The target is a DUF1573 domain-containing protein.

Target sequence: MKNIILIITFFTILSQQFPTLEFDKKIYDFKKIKPNTTVTATFKLTNKSNKVPLIIYSVSTTCGCTTAKAPKIIKPSQSDFIIIKFDSRGYNGLINKDIVVITNTKNEYDKLTIKGNVSN

Starting nanobody, numbered sequentially along its chain: QVQLVESGGGSVQAGGSLRLSCVASGDISNIKYMGWFRQAPGKEREGVAALLVRFSIAYYADSVKGRFTVSLDNAKNTVYLQMNSLKPEDTALYYCAASERYSDNLFNSGNMDYWGQGTQVTVSA

A model of the two together, with the target as the first chain:
């Protein structure tokens, strides 16, 4: 009687799951401010996934904008904030500043905008 | 190790165009973004354009928006800066730079890991 030892390799198929990110807004319009003014843009982020954490790899900007707060992780079903300050020193006229938020979502990034006018 | 080599600088009259090239070689698989910086005599080095490589997202300094375009040819590992409607104020030594890390300020020269030697652009009135 031959004993056959069946080695069952348990193959676990791991589906890549992506969290869903919802913003309260993607555009902050400060309307009109004077030179030498700092405005604060607050963007509320909600992780709409009930299982997958949202990871923020980067909040990329250029000169004039400073990231005052950016969470690295938002737990499932939780909310947090990205806070951007814009300093109007050295600016005059129409402002349109893009901010790219790089994440583990399926689309990999979202674009936020700070806009308005700097004048006396 | 990454090497960056710029070319395409030269002299033009105001209103003219130039295209700068930056060829990247070496272990480039980890580059997250590339940028163009410039330095005019007696001035600080400033960011001109940046490209998030994976997403092909471009950023421009306010002084060059609408006149300059950054692009990437992945097959040639080359970043271009197309400079149109050139002004005497664009006269500078132009540098290509690259970083292996994302940054919260893409125009901060201190965040760049690799630099080219520079190519001169001169715009006469």
């Amino acid at each position: 009687m031959k004993n056959i030892i069946l080695i069952i390799t348990f193959f676990t198929i791991l589906s890549q799951q992506f969290p869903t990110l919802e913003f309260d807004k993607k555009i902050y319009d400060f309307k009109k401010i004077k030179p030498n003014t700092t405005v604060t843009a607050t963007f509320k982020l909600t992780n709409k996934s009930n299982k997958v954490p949202l990871i923020i790899y980067s909040v990329s900007t250029t000169c004039g904008c400073t990231t005052a707060k950016a969470p690295k992780i938002i737990k499932p079903s939780q909310s947090d904030f990205i806070i951007i300050k814009f300093d109007s020193r050295g600016y005059n006229g129409l402002i349109n500043k893009d901010i790219v938020v790089i994440t583990n979502t399926k689309n990999e990034y979202d674009k936020l905008t700070i806009k308005g006018n700097v004048s006396n | 190790q990454v090497q960056l080599v710029e070319s395409g600088g030269g002299s033009v009259q105001a209103g003219g165009s130039l295209r700068l090239s930056c060829v990247a070689s070496g272990d480039i698989s980890n580059i997250k973004y590339m940028g163009w910086f410039r330095q005019a005599p007696g001035k600080e080095r400033e960011g001109v354009a940046a490209l998030l490589v994976r997403f092909s997202i471009a950023y421009y300094a306010d002084s060059v928006k609408g006149r300059f375009t950054v692009s990437l040819d992945n097959a040639k590992n080359t970043v271009y800066l197309q400079m149109n409607s050139l002004k005497p104020e664009d006269t500078a030594l132009y540098y290509c730079a690259a970083s292996e890390r994302y940054s919260d300020n893409l125009f901060n020269s201190g965040n760049m890991d690799y630099w080219g030697q520079g190519t001169q652009v001169t715009v006469s009135a």

All structures and outcomes described here are computed predictions, not laboratory measurements.

The first variant changes three residues in the binder's CDR3: Y to N at position 102, D to S at 104 and N to T at 105. For this combination, the model expects binding to fall sharply. In the parent, Y102 lies against target S58 and I102, the D104 backbone hydrogen-bonds to target T61, and N105 only grazes the surface. The variant cannot be placed reliably, so loss of the aromatic packing is only a possible cause.

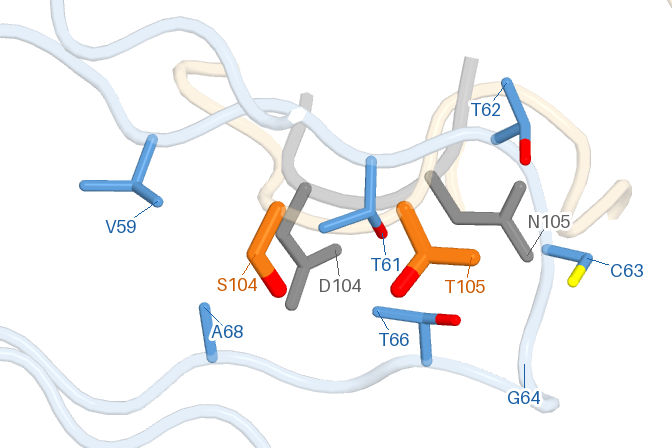
D to S at position 104 and N to T at 105 near target T61, T62 and C63, with old side chains gray, new ones orange and target residues blue. The close-ups each come from a single predicted structure, whose polar contacts are dashed; the text goes by what most predictions agree on, which may be fewer bonds.

When introduced into CDR2, R to H at position 54 and F to V at 55 severely impair predicted binding. The parent's R54 forms a salt bridge with target E108, while F55 rests on target I102, E108 and Y109. No dependable complex emerges, plausibly because a mostly neutral histidine and a small valine supply neither the charge nor the broad surface.

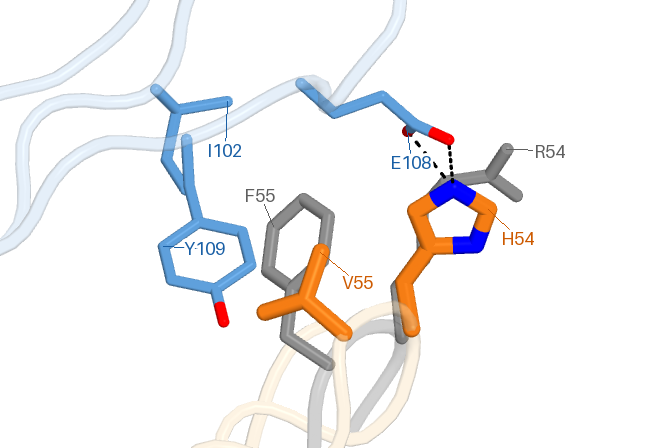
R to H at position 54 and F to V at 55, with target I102, E108 and Y109.

For the variant with R to N at position 54, Y to H at 59 and L to T at 106, computed affinity declines steeply. The charge paired with target E108 is removed, and smaller, more polar residues replace those covering target T62, V100 and S60. The new binding geometry is uncertain.

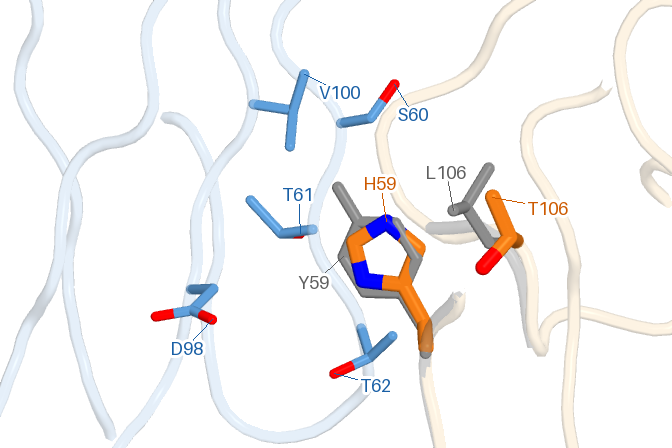
Y to H at position 59 and L to T at 106, laid onto the parent's pose beside target S60, T62 and V100.

With I to L at position 57 and D to S at 104 installed, the nanobody is predicted to be a superior binder, and it becomes the parent. L57 retains contact with target Y109 but not V100, S104 preserves the backbone hydrogen bonds to target T61, and binder K65 loses its bond to target N96. These contacts do not explain the gain.

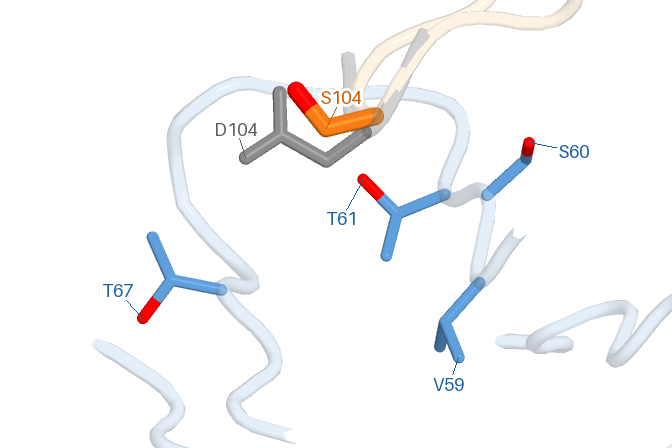
D to S at position 104, with target V59, S60 and T61.

Carrying L to F at position 52 and S to G at 56, the binder is expected to bind much like the parent, which is retained. The phenyl ring extends the contact at 52 from target V100 to I102, while position 56 makes no lasting contact in either form. The broader packing brings no evident net benefit in this pairing.

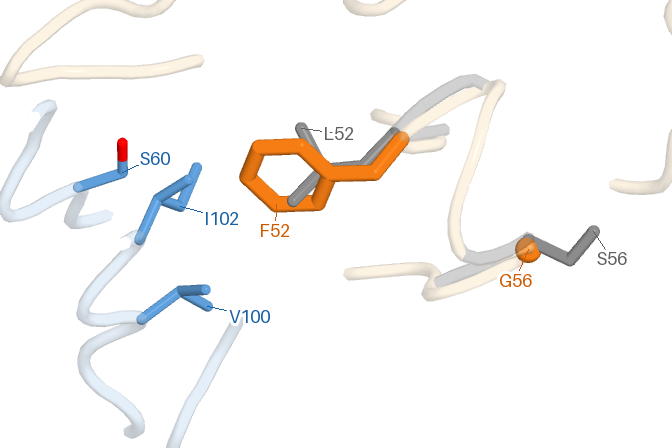
L to F at position 52 and S to G at 56, with target S60, V100 and I102.

For Y to D at position 59, S to Y at 103 and F to Y at 107, the model expects a large fall in binding. In the parent, Y59 meets target T62 and D98, the S103 backbone bonds to target S60, and F107 leans on target T62. Aspartate might be repelled by target D98, although the variant's placement is too uncertain to confirm this.

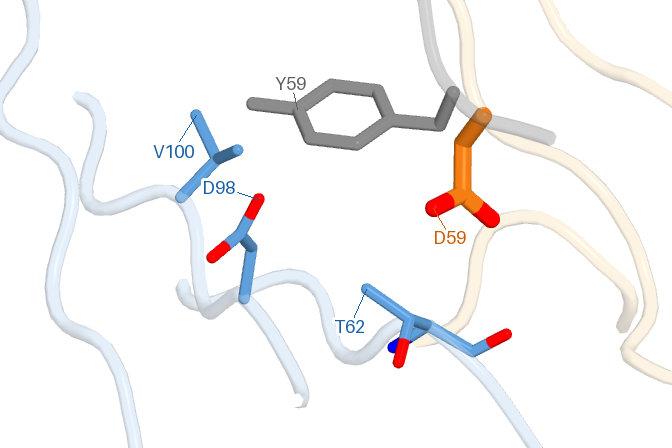
Y to D at position 59, with target T62, D98 and V100.

Introduced together, R to H at position 54, S to I at 104 and N to F at 105 greatly weaken modelled binding. No reliable arrangement is found. Histidine is unlikely to sustain the salt bridge to target E108, and phenylalanine lacks the amide with which this parent's N105 bonds to the backbone of target C63.

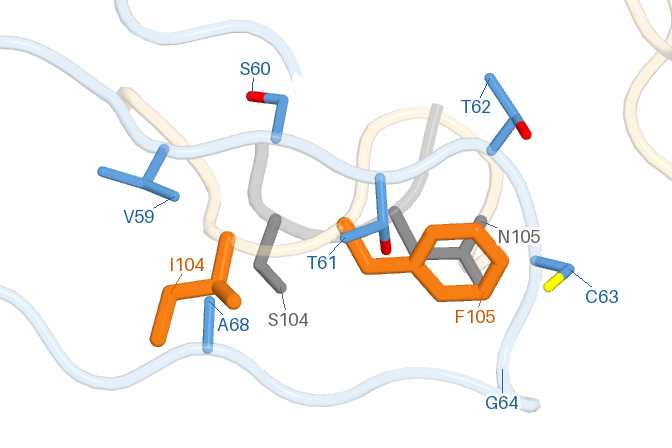
S to I at position 104 and N to F at 105, along target V59 to G64.

For the variant with F to Y at position 55 and Y to L at 102, predicted affinity drops markedly. Y55 keeps target I102 and E108 but loses Y109, L102 keeps target S58 but loses I102, and binder L52 parts from target V100. Thinner coverage of this hydrophobic patch probably contributes to the decline.

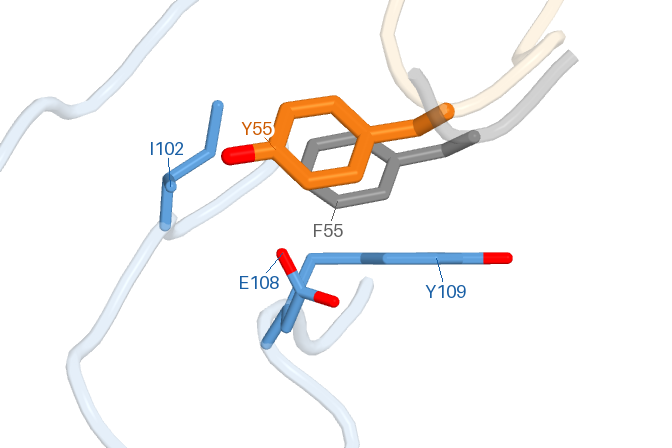
F to Y at position 55, with target I102, E108 and Y109.

With R to K at position 54, Y to K at 59 and S to V at 103, the design is expected to prove a far inferior binder. Its position on the target is unresolved. Lysine conserves the charge facing target E108 but not arginine's geometry, and at 59 it offers no ring to lay against target T62 and D98.

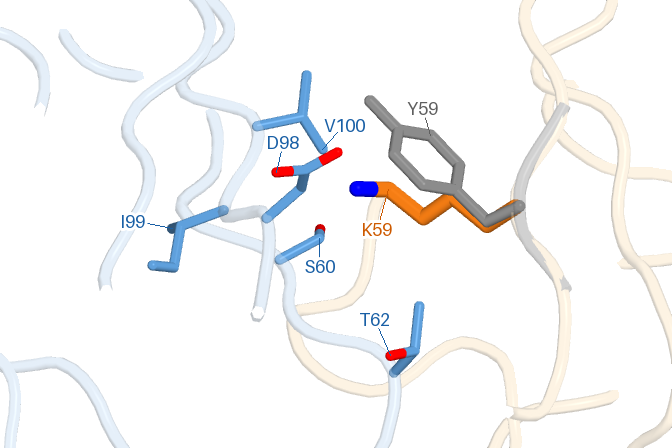
Y to K at position 59, superimposed on the parent's pose near target T62, D98 and V100.

Carrying Y to W at position 59 and Y to L at 102, the binder is predicted to bind much worse than the parent. W59 covers target T62 and V100 and bonds to the backbone of target D98, but L102 merely brushes target S58 and I102. Binder L52 loses its packing and S104 loses a hydrogen bond, although K65 regains one. Both variants containing L102 fare poorly, suggesting that leucine cannot stand in for the ring.

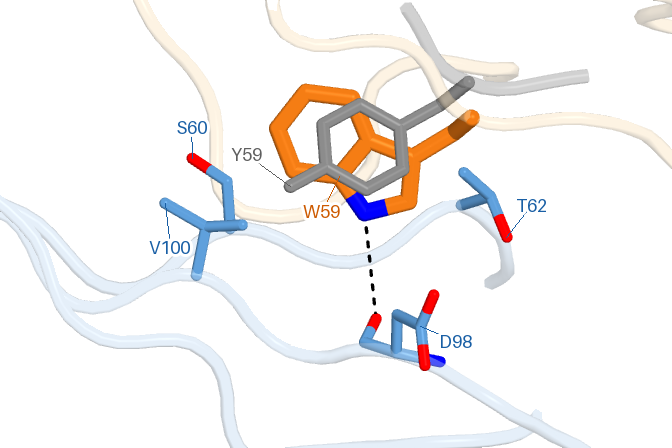
Y to W at position 59, with target T62, D98 and V100.

For R to S at position 54 and S to T at 104, the model expects binding to fall substantially. T104 maintains the backbone bonds to target T61, whereas S54 no longer engages the target. The missing salt bridge to target E108 is the likeliest cause, and a restored bond from binder K65 to target N96 does not compensate.

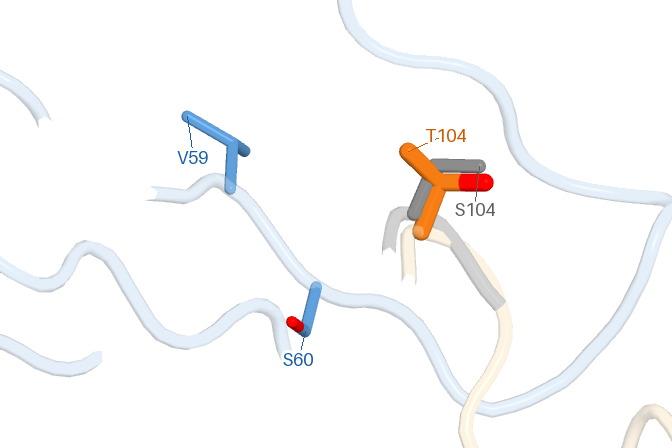
S to T at position 104, with target V59 and S60.

When introduced into the binder, L to F at position 52, S to I at 103 and S to P at 109 improve predicted binding, and all are carried forward. F52 spans target S60, V100 and I102, where leucine reaches only V100. I103 keeps the backbone bond to target S60, and P109 stays off the interface. In addition, binder L57 gains contact with target V100, binder Y102 with target Y57, and binder Y59 hydrogen-bonds to target D98. Since F52 gives no gain alongside G56, the CDR3 substitutions may contribute, perhaps by stiffening the loop.

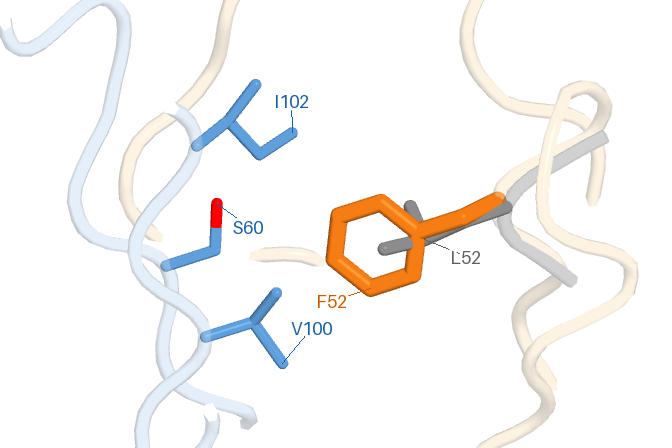
L to F at position 52, with target S60, V100 and I102.

For the variant with Y to R at position 59 and Y to I at 102, computed affinity declines sharply. R59 retains tyrosine's packing partners and bonds to the backbone of target D98. Binder I102, however, keeps only target S58, giving up target Y57 and I102, and binder R54 and L106 also lose packing. This again suggests a need for the ring at 102.

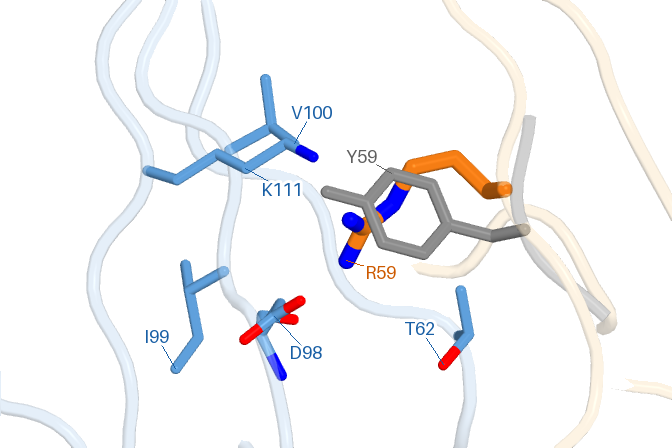
Y to R at position 59, with target T62, D98 and V100.

With R to L at position 54 and N to V at 105 installed, the nanobody is modelled as an inferior binder. V105 touches target G64 as well as C63, binder L106 shifts from target S60 to T62, and binder F107 gains a backbone bond there. These changes apparently fail to offset the loss at 54, where leucine leaves target E108 unpaired.

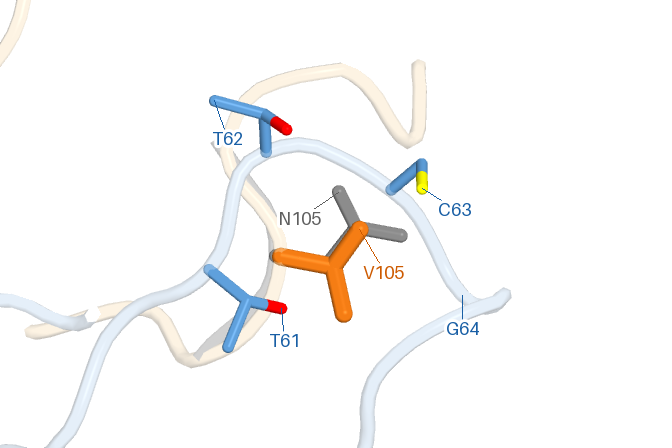
N to V at position 105, along target T61 to G64.

Carrying F to H at position 52 and L to D at 106, the binder is expected to bind far more weakly than the parent. The model settles on no clear complex. Both original side chains are nonpolar and meet at target S60, with F52 also covering target V100 and I102, so burying polar or charged replacements is probably costly.

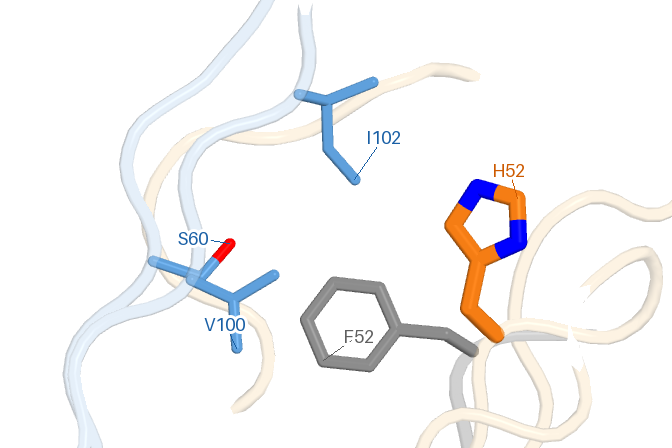
F to H at position 52, with target S60, V100 and I102.

For N to E at position 111 and M to Y at 112, the model expects binding to rise, and this variant becomes the parent. Neither CDR3 position touches the target consistently, before or after substitution. An indirect effect on loop conformation is possible, but the contacts offer no explanation.

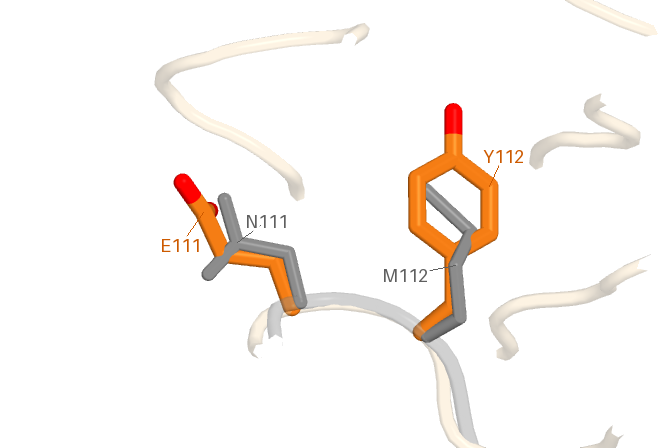
N to E at position 111 and M to Y at 112, with no target residue near enough to be drawn.

Introducing F to L at position 52 and N to R at 105 impairs predicted binding. Leucine retains target V100 but relinquishes S60 and I102, while arginine only skims the loop where asparagine bonds to the backbone of target C63. Binder Y59 and S104 each lose a hydrogen bond, and R54 loses packing. Together these losses seem to outweigh new contacts from binder L106 and F107 to target T62.

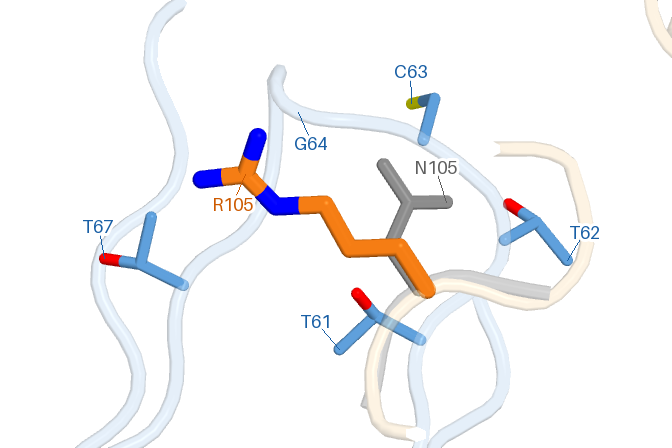
N to R at position 105, along target T61 to G64.

The best design therefore combines L to F at position 52, I to L at 57, S to I at 103, D to S at 104, S to P at 109, N to E at 111 and M to Y at 112. Its interface is modelled with confidence, and its predicted binding is far better than that of the starting nanobody.

Final sequence: QVQLVESGGGSVQAGGSLRLSCVASGDISNIKYMGWFRQAPGKEREGVAALFVRFSLAYYADSVKGRFTVSLDNAKNTVYLQMNSLKPEDTALYYCAASERYISNLFNPGEYDYWGQGTQVTVSA

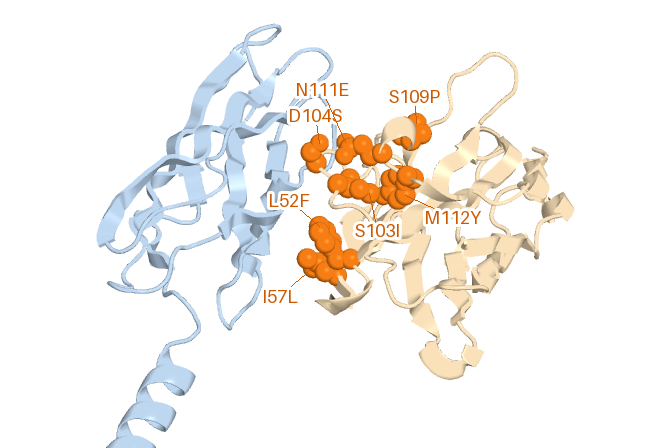
The final complex, with the target pale blue, the binder pale orange and side chains that differ from the start as orange spheres.

Because every variant combines substitutions, preferences at single positions remain inferences. The predictions favor broad nonpolar coverage of target V100, I102 and Y109 by binder F52, F55 and L57, flanked by tyrosines at binder positions 59 and 102. They favor arginine at 54 opposite target E108, and the best design also retains a salt bridge from framework D62 to target K97. Along target S60 to C63, they favor a CDR3 that offers backbone hydrogen bonds from 103, 104 and 106, with a small serine at 104, an amide at 105 and hydrophobic side chains at 106 and 107. The changes to avoid are those that recur in designs predicted to bind worse: replacing R54, Y59 or N105, removing the ring at 102, altering F55, or placing a polar residue at 106.